# Editing a nanobody against a cyanobacterial response regulator

The surface this nanobody covered was largely helical, with a patch of leucines and valines bordered by acidic side chains and neighbouring loops. It belonged to a response regulator from Cyanophyceae.

Target sequence: MVTPPTLQGLRVLVVDDDHDSCELMSLVLESHAAEVKTAFSVRHALEVMKQFKPDVLVSDIAMPGEDGYSLIGKVRTLRRKSIPAVAVTAVMEEGGSRDALIAGFDRCLAKPLDLDDFVAVISNLVEYHSNSN

Starting nanobody (VHH) sequence: EVQLQASGGGLVQPGGSLRLSCAASGITLSDYFMSWYRQAPGKQREVVATIGSTGEIFYQDSVEGRFTISRDMAKNTVYLQMNSLKPEDTAVYFCNALHKYSVSDYYWGQGTQVTVSS

Structure prediction before any mutation:
């Protein structure tokens, strides 16, 4: 079995225009002691980031108006130090995962999310960045 | 209908032990993250321990080494063994079930009081 992940002390920003998706991701992250803020649009996410200063970004790709690609592009131009970022998507077409990585996300996960995988991915990304710093 | 029935709370002296049980009906534990949360008077509810659908376990720092979460799939029950109890462990304890895929499929049990006092 896998090593128990811990997200205690981690600040996570979850961006998804679907309120239920935000709630689900928030609940599982909070069940591992993460601090979570949610945003329902790119504009809302950028506003939240001004005060919250997340350690990890989780964003849906398919959002009305500006999408997750727009968000990660803006985040990468605004931050000198890259925060780990995970994309989520309902569509895992051939090449879709590569597009997310090229846009600046560190990982891409398919909806519906397997919450065990979701927690593990975030934990691994945080552990990797901690060891590098 | 899904029900989570928490029990096993009580009054205990510091250093004592209690075992909480959360009996689930209407769900299959292997599809859910099962957690114990606690809420002390005037405080926000906080996670204590979580066991994931695949059996992966998380503990809050303040209870690690003293508390053990486990589950019995045959009895469809989750346990929290609480050893070396301290006054700061005094709270109402709640169990929670969160489906590993479904955003609207989560449940809270009724609370059970744990009181640790001299």
């Amino acid at each position: 079995m896998v090593t128990p992940p811990t997200l205690q002390g981690l600040r996570v920003l979850v961006v998804d225009d679907d309120h239920d998706s935000c709630e689900l991701m928030s609940l599982v992250l909070e069940s591992h002691a993460a601090e979570v803020k949610t945003a329902f649009s790119v504009r809302h996410a950028l506003e939240v980031m001004k005060q919250f200063k997340p350690d990890v970004l989780v964003s849906d790709i398919a959002m009305p108006g500006e999408d997750g690609y727009s968000l990660i592009g803006k985040v990468r131009t605004l931050r000198r130090k890259s925060i780990p970022a995970v994309a989520v998507t309902a569509v895992m077409e051939e090449g879709g995962s590569r597009d997310a990585l090229i846009a600046g996300f560190d990982r891409c996960l398919a909806k519906p999310l397997d919450l065990d995988d979701f927690v593990a991915v975030i934990s691994n990304l945080v552990e990797y960045h901690s060891n590098s710093n | 209908e899904v029900q989570l029935q928490a029990s096993g709370g009580g009054l205990v002296q510091p250093g004592g032990s209690l075992r909480l049980s959360c009996a689930a009906s209407g769900i299959t534990l292997s599809d859910y993250f099962m957690s114990w949360y606690r809420q002390a008077p005037g405080k926000q509810r906080e996670v204590v321990a979580t066991i994931g659908s695949t059996g992966e376990i998380f503990y809050q720092d303040s209870v690690e080494g003293r508390f053990t979460i486990s589950r019995d799939m045959a009895k469809n029950t989750v346990y929290l063994q609480m050893n070396s109890l301290k006054p700061e462990d005094t709270a109402v304890y709640f169990c929670n079930a969160l489906h590993k895929y479904s955003v609207s499929d989560y449940y809270w049990g009724q609370g059970t009081q744990v009181t640790v006092s001299s």

All structures were generated by modelling, and effects on binding were predicted from them rather than measured. Numbering runs sequentially along each chain, without an antibody scheme.

In the starting design, the binder's Phe33, in the CDR1 loop, and Leu98, in CDR3, both lay against target Val28 and Leu115. CDR2 reached the target's N-terminal stretch, the segment from Ser31 to Ala33, and Asp116. Each trial was built on the best design so far and compared with it.

## Trial 1: Glu56Leu/Tyr106Leu

The binder's Glu56, in CDR2, rested on target Pro4, while Tyr106, in CDR3, lay against target Leu27 and hydrogen-bonded to Glu23. With leucine at both positions, the design was predicted to bind worse and was set aside. No reliable binding arrangement emerged, although leucine's inability to make the Glu23 hydrogen bond was one plausible cost.

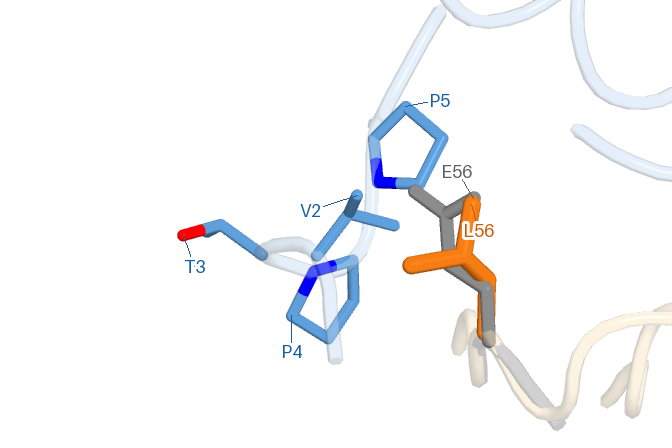
Glu56Leu is overlaid on the earlier pose near target Val2, Pro4 and Pro5, with the old side chain gray, the new one orange and target residues blue. These views use one predicted model apiece and draw its polar contacts as dashes; some don't hold up in repeat predictions, and the text doesn't count them.

## Trial 2: Glu56Trp/Leu98Val

Tryptophan replaced Glu56 beside target Pro4, and valine replaced Leu98, which touched target Leu24, Leu27, Val28 and Leu115. This was a poorer predicted binder. Its placement was uncertain, but the shorter valine may have reached less of that hydrophobic patch.

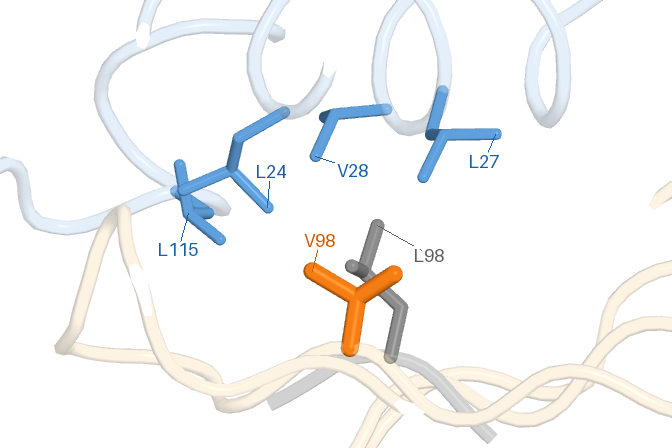
Leu98Val is shown with target Leu24, Leu27, Val28 and Leu115.

## Trial 3: Thr50Tyr/Glu56Asn/Lys100Met

In CDR2, Thr50 hydrogen-bonded to the backbone of target Ser31 and Glu56 touched Pro4; in CDR3, Lys100 shared a backbone hydrogen bond with target Leu115. The triple variant was predicted to bind worse and gave no dependable structure. Methionine retains the backbone groups, so crowding by tyrosine or loss of lysine's charge seemed likelier explanations.

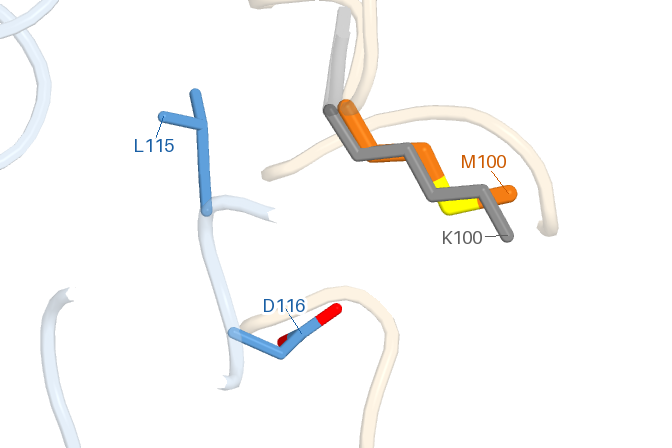
Lys100Met appears beside target Leu115 and Asp116.

## Trial 4: Glu56Tyr/Tyr106Arg

These edits replaced the glutamate on target Pro4 and the tyrosine on target Glu23 and Leu27. They produced a poorer predicted binder whose position could not be settled. Arginine could in principle pair with Glu23, but may have covered Leu27 less well than a ring. Neither edit's separate effect was known.

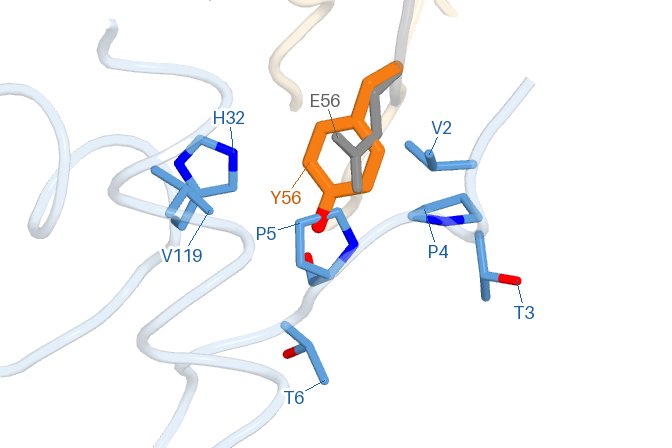
Glu56Tyr is drawn with target residues including Val2, Pro4 and His32.

## Trial 5: Phe33Trp/Tyr106Leu

The binder's Phe33 sat among target Val28, His32, Leu115 and Asp116, and its Tyr106 met Glu23 and Leu27. Changing both gave a design predicted to bind worse, with no trustworthy contacts to inspect. Tryptophan may have been too bulky, although Tyr106Leu had already featured in one loss.

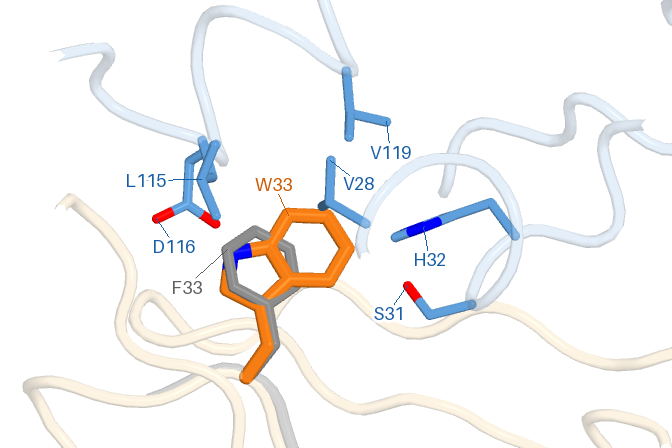
Phe33Trp is shown among target Val28, His32, Leu115 and Asp116.

## Trial 6: Phe58Tyr/Leu98Asp

Phe58, in CDR2, contacted target Thr6, His32 and Ala33, while the binder's Leu98 covered the hydrophobic patch. The edited nanobody was a poorer predicted binder and could not be placed reliably. Aspartate was the stronger suspect, because burying a charge among nonpolar side chains strips away its water without supplying a partner.

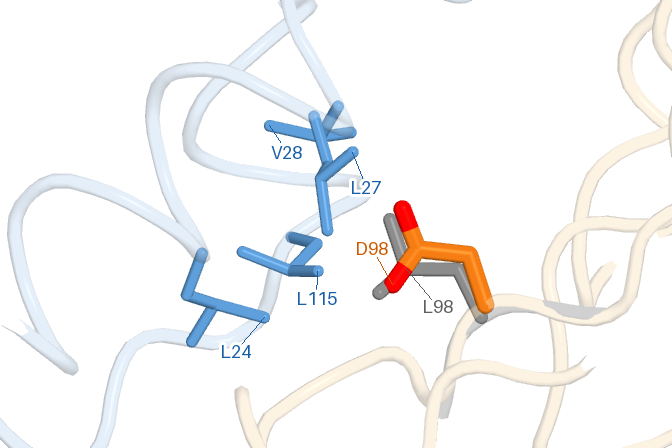
Leu98Asp appears with target Leu24, Leu27, Val28 and Leu115.

## Trial 7: Phe58Thr/Lys100Phe

One edit removed the ring lying on target Thr6, His32 and Ala33; the other added a ring where the binder's backbone bonded to target Leu115. The variant was predicted to bind worse. Its geometry remained unresolved, leaving reduced packing at position 58 and lost charge at position 100 as possibilities.

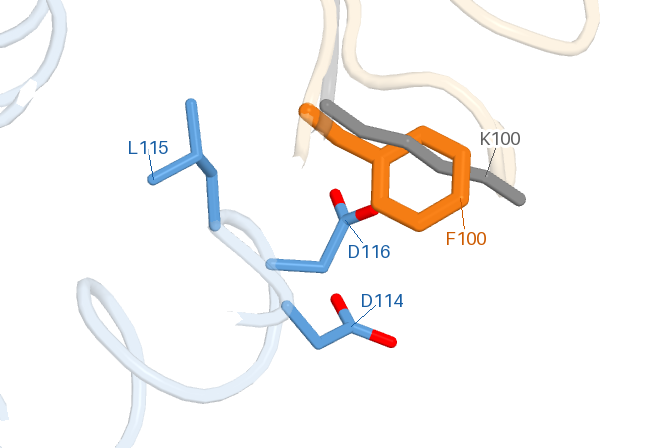
Lys100Phe is drawn beside target Asp114, Leu115 and Asp116.

## Trial 8: Phe33Ile/Leu98Val/Tyr106Gly

Three binder side chains became smaller: Phe33 and Leu98, which shared target Val28 and Leu115, and Tyr106, which touched target Glu23 and Leu27. A poorer predicted binder resulted, with no convincing placement, perhaps because so much nonpolar surface had gone. The starting sequence remained the best design so far.

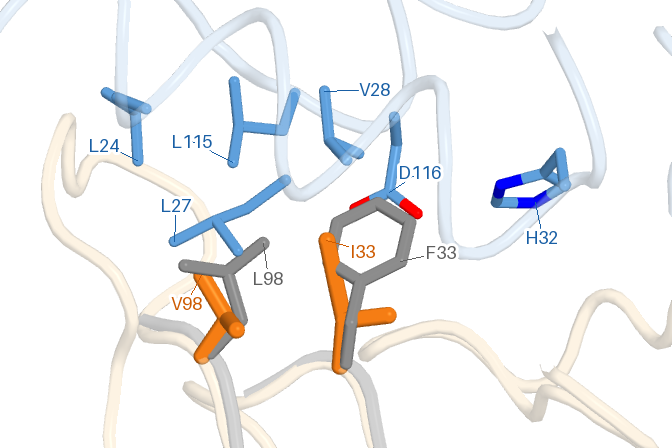
Phe33Ile/Leu98Val is shown with target residues including Leu27, Val28, His32 and Leu115.

## Trial 9: Thr54Leu/Tyr101Ser

Thr54, in CDR2, only grazed target Asp116, whereas Tyr101, in CDR3, rested on target Leu113 and Asp114. This variant was predicted to bind better, and both edits were carried forward.

Leu54 had no consistent partner, and Ser101 just brushed target Leu115 and Asp116. The nanobody shifted: its Phe33 left target Val28, Leu115 and Asp116 for Ser31, and its framework Tyr37 gained contact with target Leu27 and a hydrogen bond to Glu30. The edited residues' contacts did not explain the gain, which may have come from this repositioning.

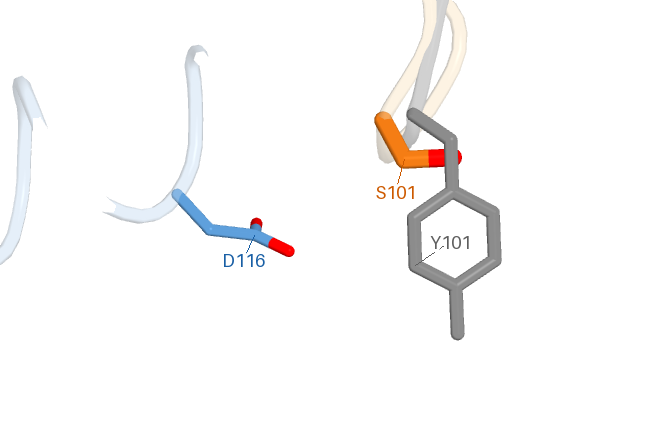
Tyr101Ser appears with target Asp116.

## Trial 10: Glu56Tyr/Ser102Arg

By now the binder's Glu56 had no stable target contact, and Ser102, in CDR3, lightly touched target Leu115. Replacing them yielded a far better predicted binder, which became the best design so far.

Tyr56 lay against target Val2, Pro4 and His32 and hydrogen-bonded to His32, while Arg102 only skimmed target Leu24. The nanobody moved again, returning Phe33 to target Val28, Leu115 and Asp116 and giving up Tyr37's recent contacts. Tyrosine's added packing offered a plausible explanation, but arginine's charge could also have suited this acidic surface. Glu56Tyr had been part of a loss in trial 4, so its context evidently mattered.

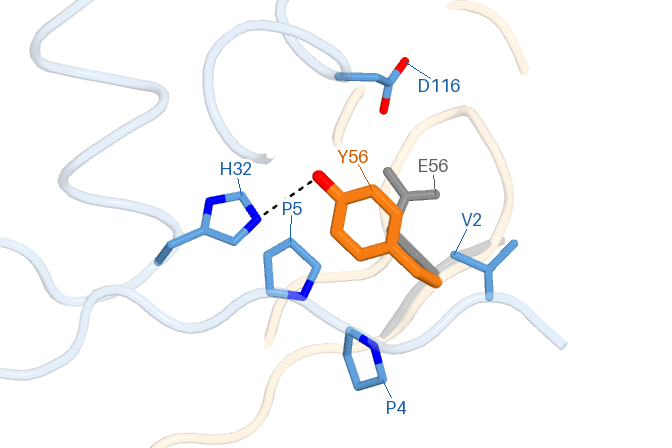
Glu56Tyr is shown with target Val2, Pro4, Pro5, His32 and Asp116.

## Trial 11: Tyr56Glu/Ile57Thr/Tyr106Asn

The binder's Tyr56 covered target Val2, Pro4 and His32, neighbouring Ile57 grazed Pro4, and Tyr106 met Glu23 and Leu27. With all three changed, the design was predicted to bind far worse and was dropped. No reliable complex emerged; losing aromatic packing on two sides of the interface was a likely cause.

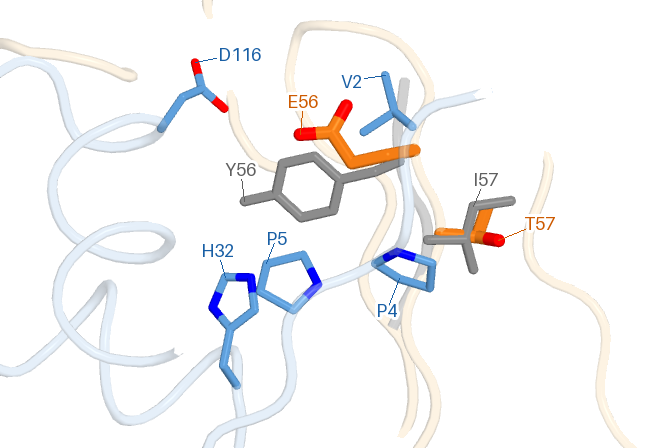
Tyr56Glu/Ile57Thr is drawn near target Val2, Pro4 and His32.

## Trial 12: His99Asn/Ser101Tyr/Tyr106His

Within CDR3, His99 and Ser101 made only glancing contacts around target Leu24 and Leu115, while Tyr106 still engaged target Glu23 and Leu27. The combination was a better predicted binder, and all three edits were kept.

Asn99 remained marginal, the restored Tyr101 lay on target Asp114, and His106 kept the Leu27 contact without the Glu23 hydrogen bond. The binder's Lys100 gained a salt bridge to target Asp114, Phe33 reached Val119, and Phe58 traded Thr6 for Gln8. Meanwhile, its Tyr56 lost target Pro4 and its Tyr37 lost a hydrogen bond to Ser31. Closer engagement around Asp114 may have outweighed these losses, though no single edit could be credited.

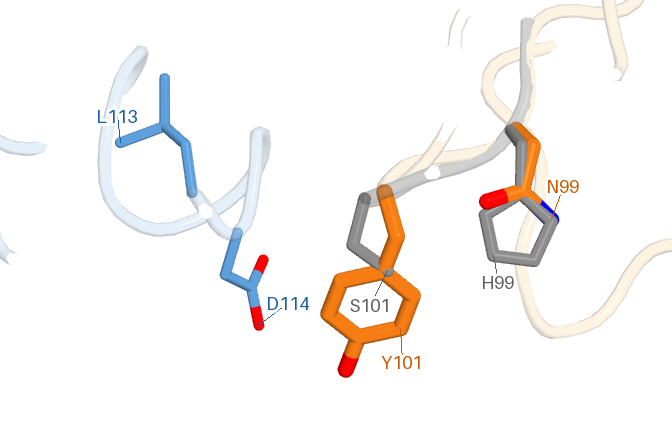
His99Asn/Ser101Tyr appears with target Leu113 and Asp114.

## Trial 13: Leu98Glu/Tyr101Leu

The binder's Leu98 touched target Leu27, Val28 and Leu115, and its Tyr101 touched Asp114. The new variant was predicted to bind far worse and was discarded. Its placement was doubtful, but as in trial 6, an acid facing the hydrophobic patch was probably costly.

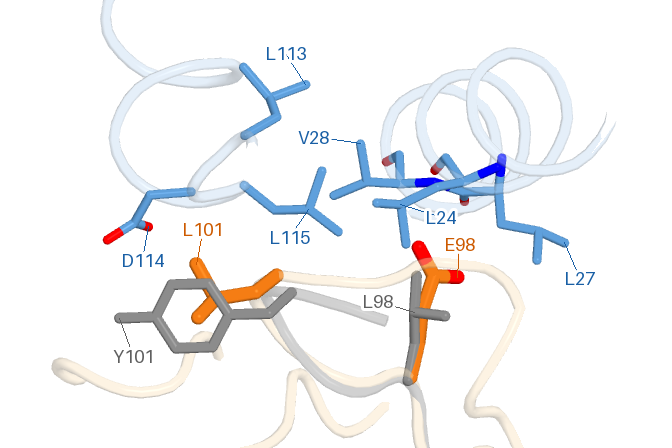
Leu98Glu/Tyr101Leu is shown with target residues including Leu27, Val28, Asp114 and Leu115.

## Trial 14: Phe33Tyr/Val103His

The binder's Phe33 nestled among target Val28, His32, Leu115, Asp116 and Val119, while Val103, in CDR3, met target Asp20, Glu23 and Leu24. The result was a far poorer predicted binder, and neither edit was kept. Without a dependable structure, a buried hydroxyl at position 33 and crowding at position 103 remained guesses.

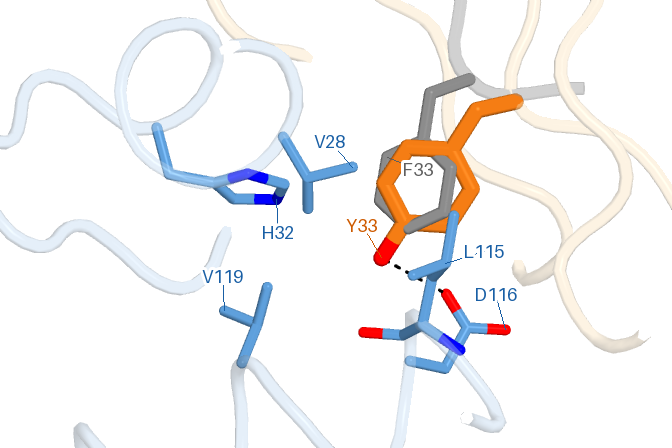
Phe33Tyr is drawn among target Val28, His32, Leu115, Asp116 and Val119.

## Trial 15: Ser53Asp/Tyr101Val

Ser53, in CDR2, hydrogen-bonded to target Asp116, and the binder's Tyr101 rested on Asp114. Predicted to bind far worse, this variant was also set aside. Neither new residue held a steady contact, and the nanobody shifted, taking Phe33 off target Val28, Leu115 and Asp116 and bringing Tyr37 to Glu30. Since trial 9 had tolerated both a similar shift and the loss of Tyr101, repulsion between Asp53 and target Asp116 seemed the likelier cause.

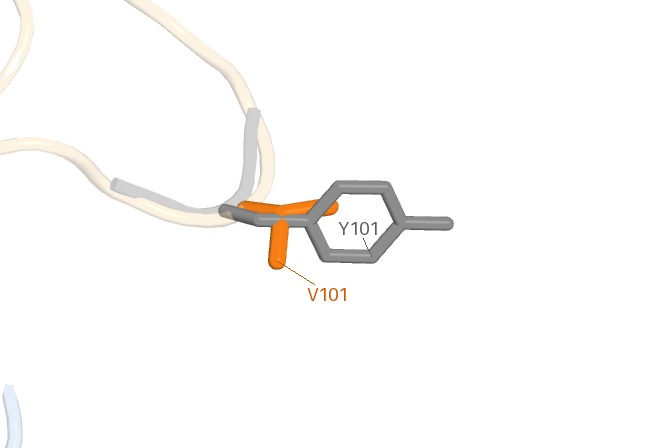
Tyr101Val is shown with no target residue near enough to draw.

## Trial 16: Tyr56Arg/Leu98Phe

The binder's Tyr56 now touched target Val2, while Leu98 lay on target Leu27, Val28 and Leu115. The pair of edits made a poorer predicted binder and was not retained. Arg56 found no lasting partner, and Phe98 exchanged target Leu115 for Ser31. The binder's Lys100 leaned on Leu115 but lost its backbone hydrogen bond there, and contacts with target Asp114 and Val119 were lost by Tyr101 and Phe33, respectively. The larger ring may have displaced CDR3.

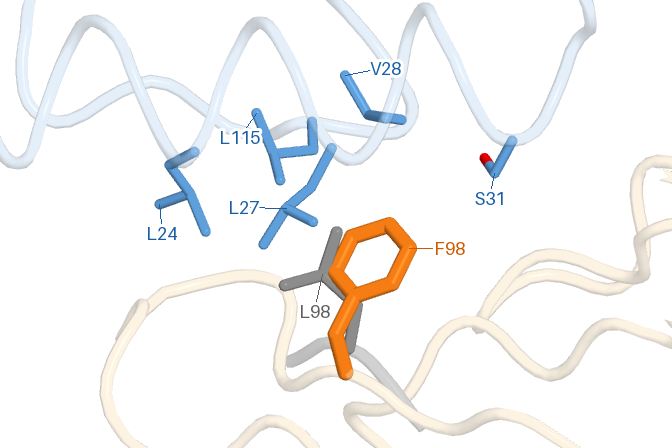
Leu98Phe appears with target Leu24, Leu27, Val28, Ser31 and Leu115.

## Trial 17: Leu54Met/Phe58Tyr

The binder's Leu54 had settled against target Asp116, and its Phe58 contacted Gln8, His32 and Ala33. The edited design was predicted to bind worse, leaving the best design so far unchanged. Met54 kept the Asp116 contact, while Tyr58 kept His32 and Ala33 and hydrogen-bonded to Gln8. These contacts did not explain the decline.

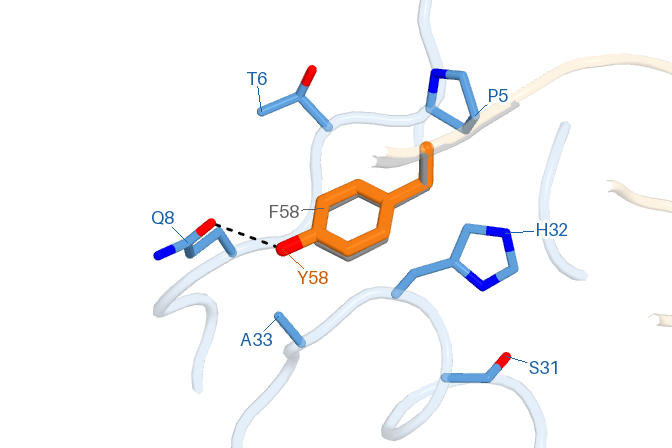
Phe58Tyr is drawn with target residues including Gln8, His32 and Ala33.

## Trial 18: Thr50Ser/Phe58Asn

The binder's Thr50 touched target Ser31 and bonded to its backbone, while Phe58 covered target Gln8, His32 and Ala33. This was a far poorer predicted binder and was dropped. It could not be positioned with confidence. Serine retains a hydroxyl, so losing the ring may have mattered more, although the edits were not separated.

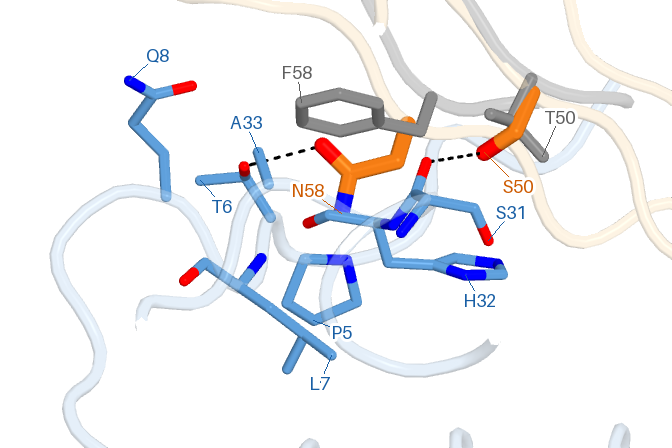
Thr50Ser/Phe58Asn is shown near target Gln8, Ser31, His32 and Ala33.

## The resulting design

The overall best came from trial 12 and carried Thr54Leu/Glu56Tyr/His99Asn/Ser102Arg/Tyr106His, with position 101 back at its original tyrosine. It was predicted to bind far better than the start, and its interface was modelled with confidence.

Final sequence: EVQLQASGGGLVQPGGSLRLSCAASGITLSDYFMSWYRQAPGKQREVVATIGSLGYIFYQDSVEGRFTISRDMAKNTVYLQMNSLKPEDTAVYFCNALNKYRVSDHYWGQGTQVTVSS

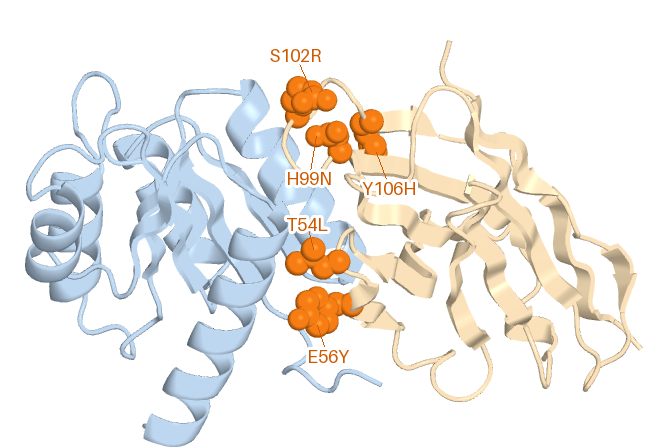
The whole final complex is shown with the target pale blue, the binder pale orange and side chains that differ from the start as orange spheres.

## What this target wants from a binder

Because edits always came in groups, preferences at single positions remained inferences. The predictions favored a nonpolar centre, with binder Phe33 and Leu98 covering target Leu27, Val28, Leu115 and Val119, and binder Val103 beside Leu24. At target Asp114 and Asp116, they favored complementary partners: a small hydrogen-bond donor at binder position 53 and a positive lysine at 100.

Around this centre, the favored design kept Thr50 bonded to the backbone of target Ser31 and placed rings at the edges: Tyr56 on target Val2, Phe58 on His32 and Ala33, and histidine or tyrosine at 106 on Leu27. Position 101 was less clear, since both serine and tyrosine appeared in improvements.

The predictions disfavored combinations that put acids at binder positions 53 or 98, resized Phe33 or Leu98, replaced Lys100, or removed the rings at 56, 58 or 106. An extra hydrogen bond, as Tyr58 showed, did not guarantee a better predicted binder.